# Shaping a minibinder against a pyridoxamine 5'-phosphate oxidase domain

A proline on a strand, with an arginine and an aspartate close by, marks this site as a mix of nonpolar and charged surface. The target is a pyridoxamine 5'-phosphate oxidase N-terminal domain-containing protein from Bacillota, and the binder is a helical miniprotein of 94 residues. All structures and binding outcomes here are computed, not measured.

Target sequence: MKKVLEVLGSVDVFYLATSVDGKPNVRPFDVHTDFEGKVYLVTKKQKNVYKELKENPYVAVARATGHGYFRIYGQLIEDDRREAREKMYNDNVELCKGKYEVDDETTAVFYFKDATLNLMEHGKDPIVIKF

Starting binder: SVEARVYDLEIFLAQQQALVSGLTDEDSDLEDYQRIIRRNVVGAAERIARDGRRSGELTEDLARRLAEIEAQGRELLATLERLAEEQERARRHH

Predicted complex (target, then binder):
Amino acid sequence: MKKVLEVLGSVDVFYLATSVDGKPNVRPFDVHTDFEGKVYLVTKKQKNVYKELKENPYVAVARATGHGYFRIYGQLIEDDRREAREKMYNDNVELCKGKYEVDDETTAVFYFKDATLNLMEHGKDPIVIKF
Amino acid sequence: SVEARVYDLEIFLAQQQALVSGLTDEDSDLEDYQRIIRRNVVGAAERIARDGRRSGELTEDLARRLAEIEAQGRELLATLERLAEEQERARRHH
Repeated sequence: MKKVLEVLGSVDVFYLATSVDGKPNVRPFDVHTDFEGKVYLVTKKQKNVYKELKENPYVAVARATGHGYFRIYGQLIEDDRREAREKMYNDNVELCKGKYEVDDETTAVFYFKDATLNLMEHGKDPIVIKF
Repeated sequence: SVEARVYDLEIFLAQQQALVSGLTDEDSDLEDYQRIIRRNVVGAAERIARDGRRSGELTEDLARRLAEIEAQGRELLATLERLAEEQERARRHH
């Protein structure tokens, strides 16, 4: 868990891929937190990604850097509890304020389930972490 | 290092250029791309330049590369603005 958060926190932005009916989509994400031992992402219910995740929770995450890349494969499951939204907001006030408000009825948080991180850094052995 | 940060940002810019080239006025993520490019390309270039000047690591080459990143980021923002205007026009005709 600690290493996964370190890897996600080492970049400002990463890309989330979804798929519905064999058609893939991808877009940037930039906010994450940890809550109850899980890694969380946030979006708005009006976004296509929200509808896509509710229909098919299987996702991939990727980010390439000058030092290598990482990928995550797994599922994203919505957590509709206020506590989860509040944790996201409190850990990311600057990025959430005015956009991902706790009680605006449109903010949604999702946690990774049955996920695997693959980290490939130049000159280092690959790292694989299930979480 | 400042050089490592500039190189990573160059990679990130290239990724944004590729992604934005595939966007249309029907994409629901235009605002997210605008925010990310504004903050994580243009804003990031400005912050790296400031940090590099303060640390003494900002060479003329690195400064030039950061200015180019900033300029190309603003071009992407202009492209996204055009797509957003097209999206708004299309919505008014539905």

The proline is target P28, and binder Y33 and I36 rest against it from helix 2. That helix also pairs D29, D32, R35 and R39 with target charges, while helix 1 lies across target V13, Y15 and R63 to G66. Each round makes swaps in the baseline, meaning the best binder so far.

Round 1. The D8Q/R39S variant shows greatly reduced predicted binding. In the baseline, D8 on helix 1 hydrogen bonds to the backbone of target G66, while R39 forms a salt bridge with target D30 and leans on L95. Serine has neither arginine's charge nor its reach, but the variant cannot be placed reliably, and either swap could be responsible.

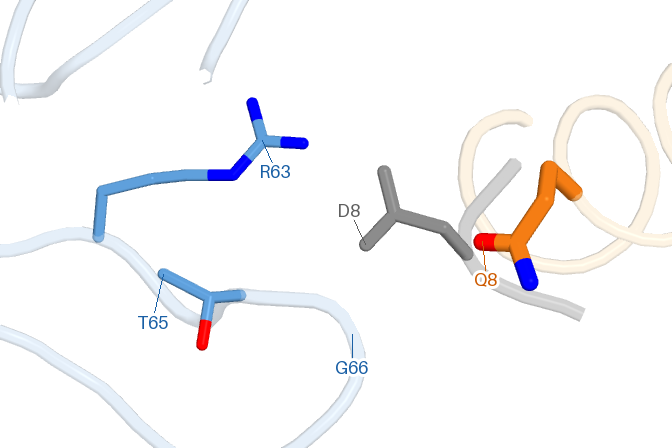
D8Q beside target R63, T65 and G66, with the old side chain gray, the new one orange and target residues blue. Each close-up shows one of several predicted models, with close polar atoms joined by dashes; some don't hold up in repeat predictions, and the text doesn't count them.

Round 2. For I11H/Y33Q, the interface is predicted to bind worse. H11 settles against target T65 and G66, which isoleucine only grazed, but Q33 gives up the tyrosine's contact with target P28. The binder shifts, gaining contacts through R5 and Y7 while losing backbone hydrogen bonds to target A64 and G66. A ring against the proline may help hold it in register.

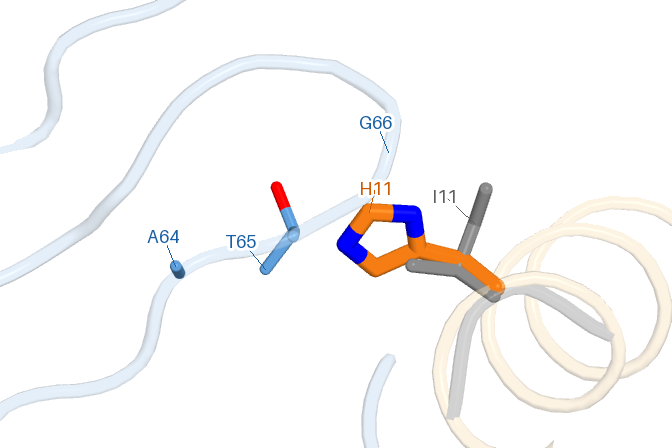
I11H near target A64, T65 and G66, with the old binder laid onto the new pose.

Round 3. A4S/R35Y renders the binder more potent in the prediction, and both swaps enter the baseline. Position 4 has no lasting target contact either way. R35 paired with target D30 but sat near the positive K99; tyrosine packs against that lysine instead. Relief of repulsion may help, although other contacts also change: binder E31 gains a salt bridge to target K47, and helix 1 lets go of target G66.

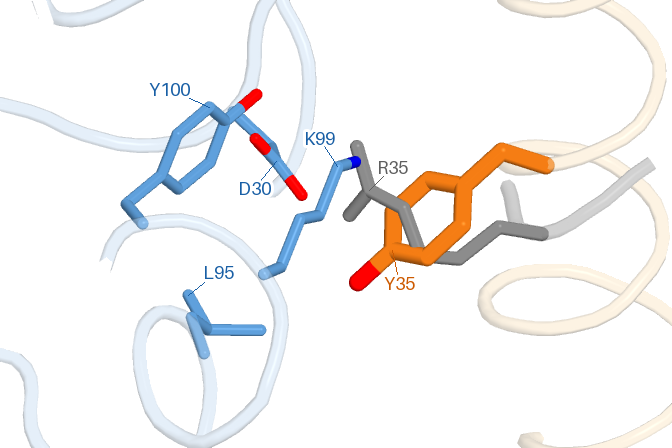
R35Y among target D30, L95, K99 and Y100.

Round 4. The F12M/R39P variant shows sharply reduced predicted binding. F12 covered target V13 and R63, and R39, in this baseline, paired with target E94. No dependable complex emerges with the swaps. Methionine lacks the flat aromatic face, and proline both removes a charge and tends to break helices, so either could do harm.

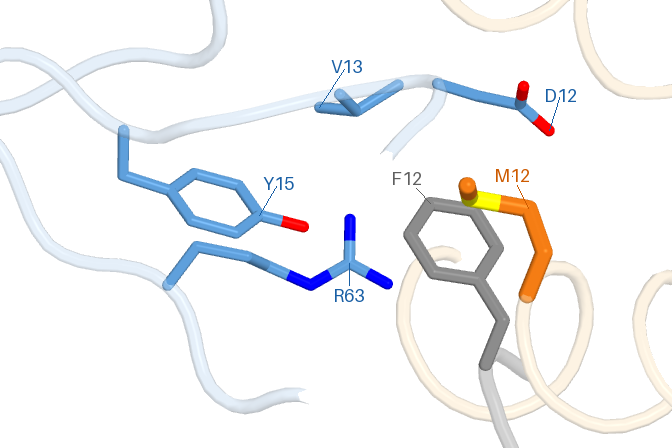
F12M beside target D12, V13, Y15 and R63.

Round 5. With D29S/E31K, the modelled interface binds far worse. These helix 2 acids formed salt bridges with target R27 and K47, respectively, and the binder's placement becomes uncertain without them. Removing one negative charge and reversing another probably suits this positive patch poorly.

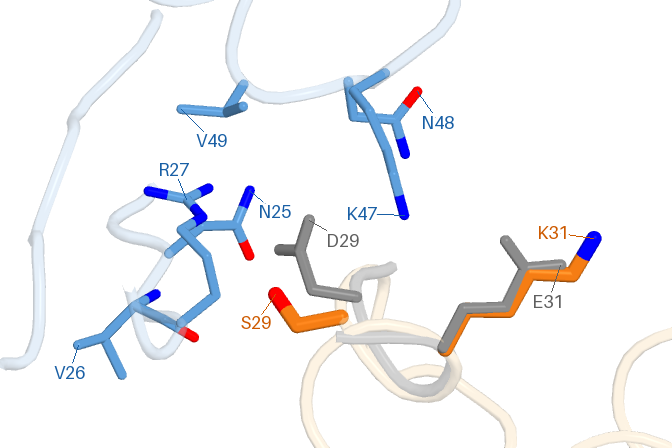
D29S/E31K near target R27, K47 and N48, with the variant laid onto the earlier pose.

Round 6. E31K/R39K is predicted to make the binder much less potent. The baseline links E31 to target K47 and R39 to target E94, whereas the variant finds no convincing position. K31 would face a like charge, and K39 stays positive but loses arginine's broad hydrogen-bonding head. Their effects cannot be separated here.

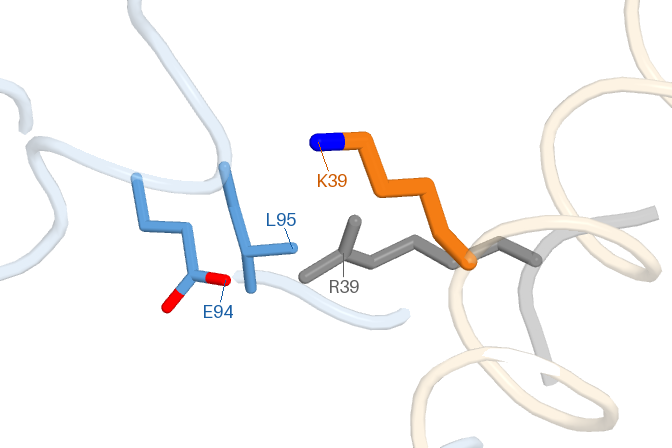
R39K beside target E94 and L95.

Round 7. The S21A/Y35R variant shows reduced computed binding. Position 21, on helix 1, has no steady partner before or after. Arginine at 35 recovers the salt bridge to target D30 along with the uneasy closeness to K99. Contacts with target G66 return, while binder E31 loses target K47. This fits a preference for tyrosine here, though S21A could matter indirectly.

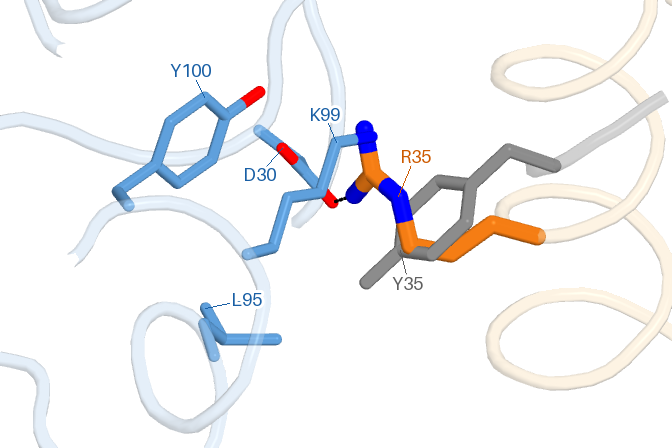
Y35R among target D30, L95, K99 and Y100.

Round 8. For D29L/I36F, the interface is expected to bind far worse. D29 paired with target R27, and I36 nestled among target V13, P28 and D30. Leucine cannot form that salt bridge, and phenylalanine may be awkwardly large for the space, but there is no trustworthy structure of the complex to check against.

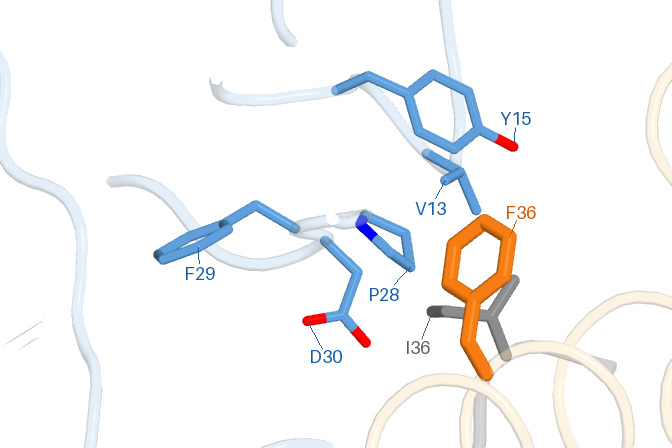
I36F near target V13, P28 and D30, with the variant laid onto the earlier pose.

Round 9. Q15N/D32M leaves the binder with far lower predicted potency. Q15 reached from helix 1 to the backbone of target A64, and D32 paired with target K47 while touching R27 and P28. The variant has no well-defined placement. Asparagine may fall short of that backbone, and methionine offers the lysine no countercharge.

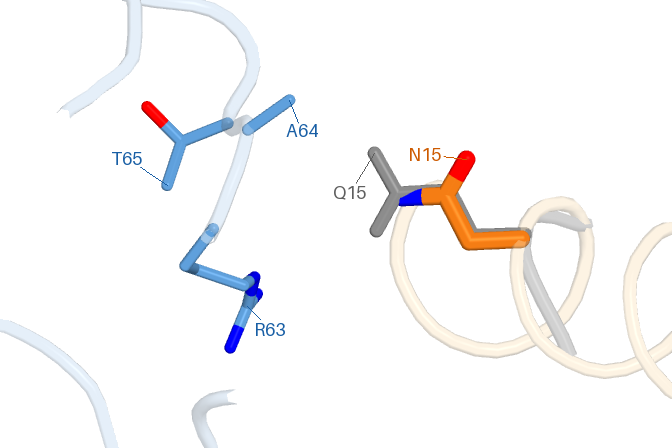
Q15N near target R63, A64 and T65, with the variant laid onto the earlier pose.

Round 10. The Q16M/Y35R variant shows improved predicted binding and becomes the baseline. Q16 hydrogen bonded to target Y15, whereas methionine just brushes target Y15 and P28. R35 again pairs with target D30, and helix 1 gains contacts at target T65 and G66. Since Y35R lost ground alongside S21A, methionine may be the useful difference, but its faint contacts do not explain the gain.

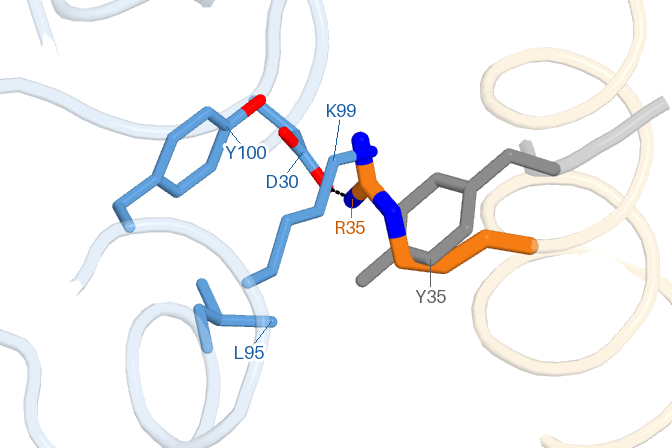
Y35R beside target D30, L95, K99 and Y100.

Round 11. With Y33F/Q72K, the computed interface binds worse. Phenylalanine keeps the ring against target P28, and position 72, on helix 3, has no regular target contact in either form. Binder S28 loses its packing against target N48, but little else in the contacts accounts for the decline.

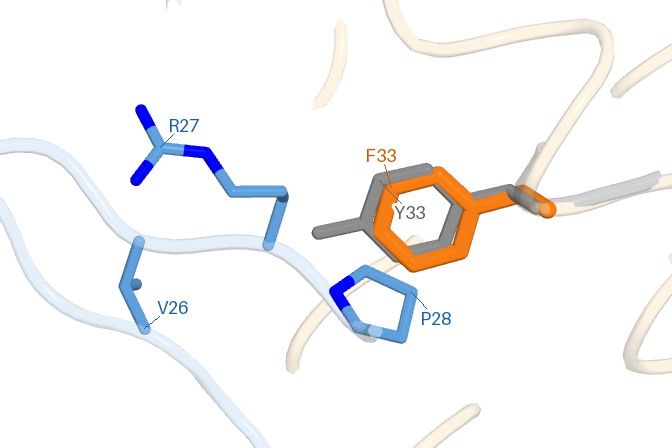
Y33F beside target V26, R27 and P28.

Round 12. S28Q/N40W renders the binder far less potent in the prediction. In the loop before helix 2, Q28 keeps serine's hydrogen bond to the backbone of target N48 but loses the packing there and the bond to target K47. N40 touched target V13; tryptophan also spreads over target D12, D30 and L95. Meanwhile binder D29 parts from target R27, suggesting that the added surface does not repay the lost polar contacts.

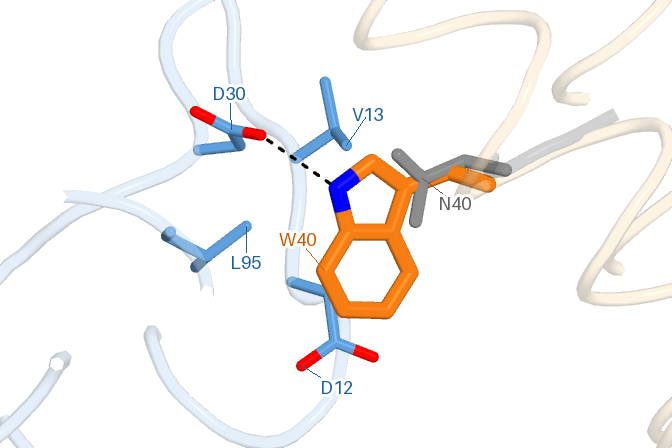
N40W among target D12, V13, D30 and L95.

Round 13. The D8N/N40S variant shows reduced modelled binding. N8 retains the hydrogen bond to target G66 and adds one to H67, but the small S40 hardly reaches target V13, where asparagine packed. Binder R39 also switches from target E94 to D30. Lost packing, lost charge or that switch could each contribute.

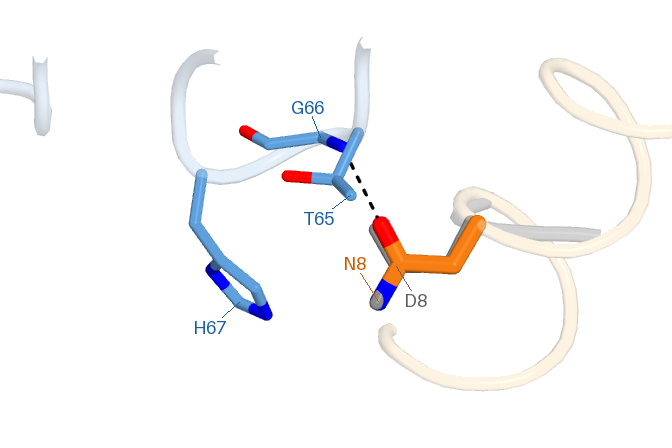
D8N beside target T65, G66 and H67.

Round 14. For S28D/Y33F, the interface is predicted to bind about the same, so the baseline stays. D28 preserves serine's contacts with target K47 and N48 and adds a hydrogen bond to the latter, while F33 still covers target P28. Binder D29 loses its salt bridge with target R27, so gains and losses may cancel.

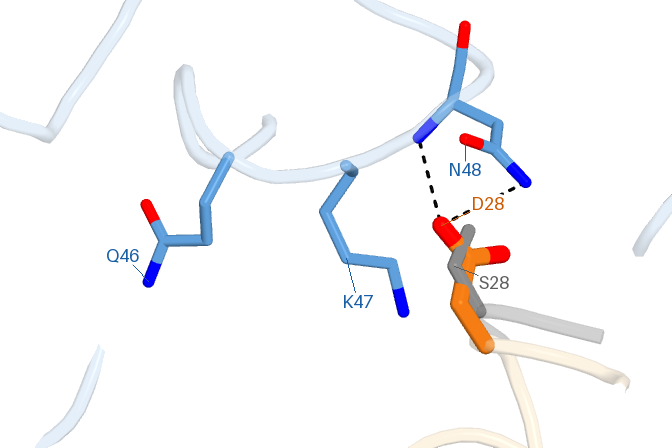
S28D beside target Q46, K47 and N48.

Round 15. D32E/R39L makes the binder much less potent, as computed. D32 bridged target K47 and K99; the longer glutamate keeps only K99 and approaches the negative target D30. L39 gives up the salt bridge to target E94 and scarcely meets L95. Both swaps appear to spoil the charge matching along helix 2.

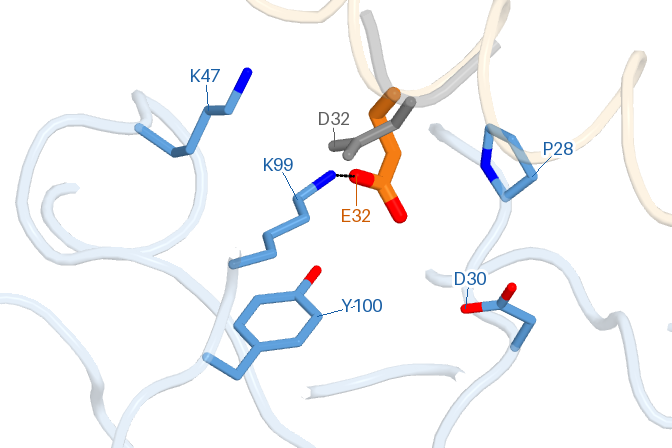
D32E among target P28, D30, K47, K99 and Y100.

Round 16. The Q15V/D32W variant shows a large drop in predicted binding. Valine's side chain cannot replace glutamine's hydrogen bond to target A64, and tryptophan puts a bulky neutral ring where aspartate served target K47 and K99. Both are plausible costs, though the variant's placement is too uncertain to show new contacts.

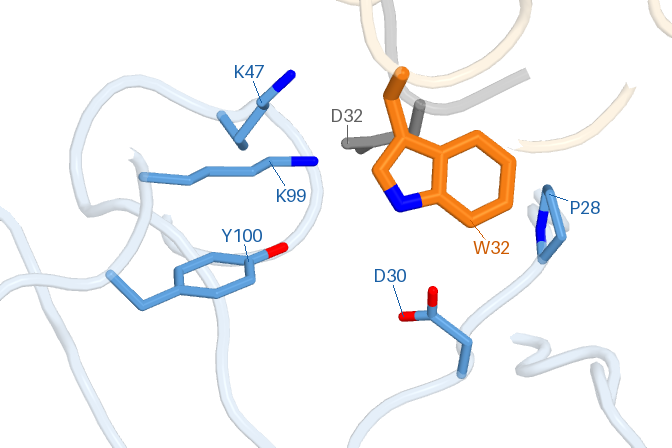
D32W among target P28, D30, K47, K99 and Y100.

Round 17. With M16K/E31D, the modelled interface binds far worse. M16 only skimmed target Y15 and P28, and E31 has no stable partner in this baseline, yet the variant yields no reliable complex. The old contacts explain little, although burying a lysine near those two target rings could be costly.

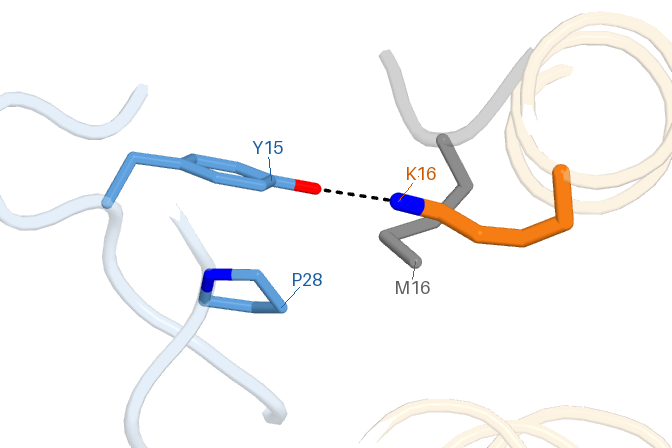
M16K beside target Y15 and P28.

Round 18. I36Y/R39M is expected to leave the binder far less potent. Y36 keeps isoleucine's contacts with target V13, P28 and D30, and adds a hydrogen bond to the proline's backbone. M39 loses arginine's hold on target E94 and L95. That is the more visible cost, but the larger ring at 36 may share the blame.

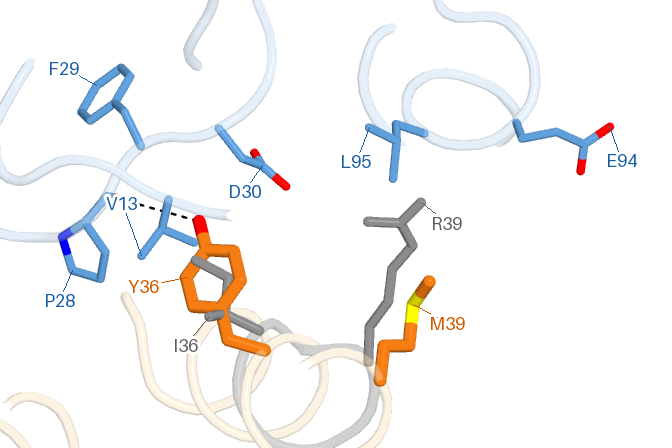
I36Y/R39M near target V13, P28, D30, E94 and L95.

Round 19. The S28D/E81A variant shows improved predicted binding, and both swaps are kept. D28 retains serine's hydrogen bonds and now also packs against target K47, while binder M16 settles onto target Y15. An acid beside a lysine makes chemical sense, but S28D brought no net gain alongside Y33F. Position 81, on helix 3, has no consistent target contact before or after, though an indirect contribution remains possible.

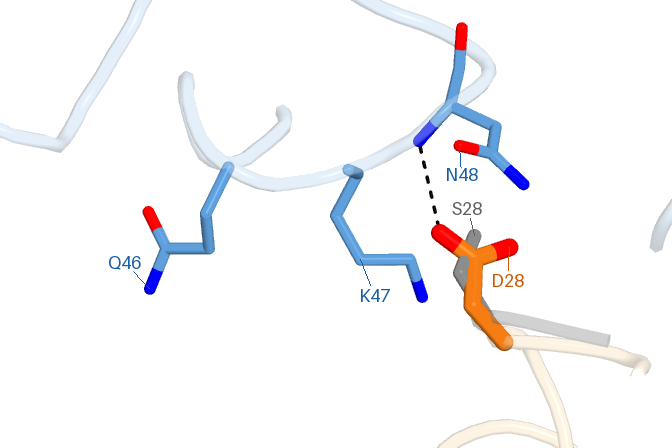
S28D near target Q46, K47 and N48.

The best design overall comes from round 19 and carries A4S/Q16M/S28D/E81A, with position 35 back at its original arginine. It is predicted to bind far better than the starting binder, with a confidently modelled interface.

Final binder: SVESRVYDLEIFLAQMQALVSGLTDEDDDLEDYQRIIRRNVVGAAERIARDGRRSGELTEDLARRLAEIEAQGRELLATLARLAEEQERARRHH

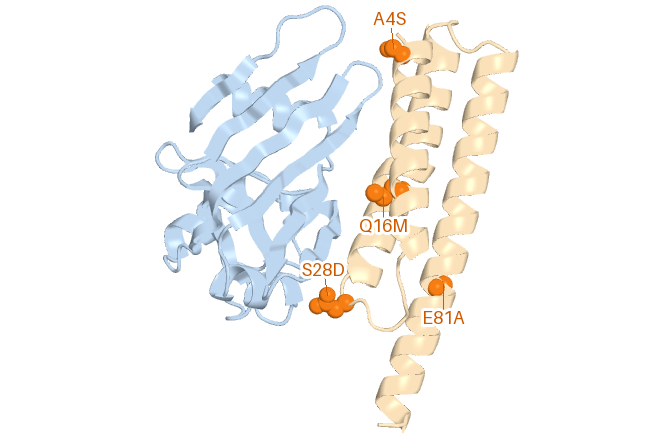
The whole final complex, with the target pale blue, the binder pale orange and side chains that differ from the start as orange spheres.

What does this target want from a binder? The predictions favor nonpolar cover for target V13, Y15 and P28, supplied by binder F12, M16, L19, Y33 and I36. Beside that patch, binder D8 and Q15 offer hydrogen bonds to the target backbone at G66 and A64.

They also favor closely matched charges: short acids at binder positions 28, 29 and 32 facing target R27, K47 and K99, and an arginine at 39 reaching target E94. Binder position 35 is more flexible, with tyrosine and arginine each appearing in an improved design.

Because swaps come in pairs, the cautions are patterns rather than proofs. Every variant replacing binder D29, D32 or R39 fares far worse in the predictions, even when the charge is preserved. The same goes for those with a shorter side chain at 15, lysine at 16 or 31, or a large aromatic at 36 or 40. The predictions favor keeping the salt bridges of helix 2 intact over adding bulk for extra contact.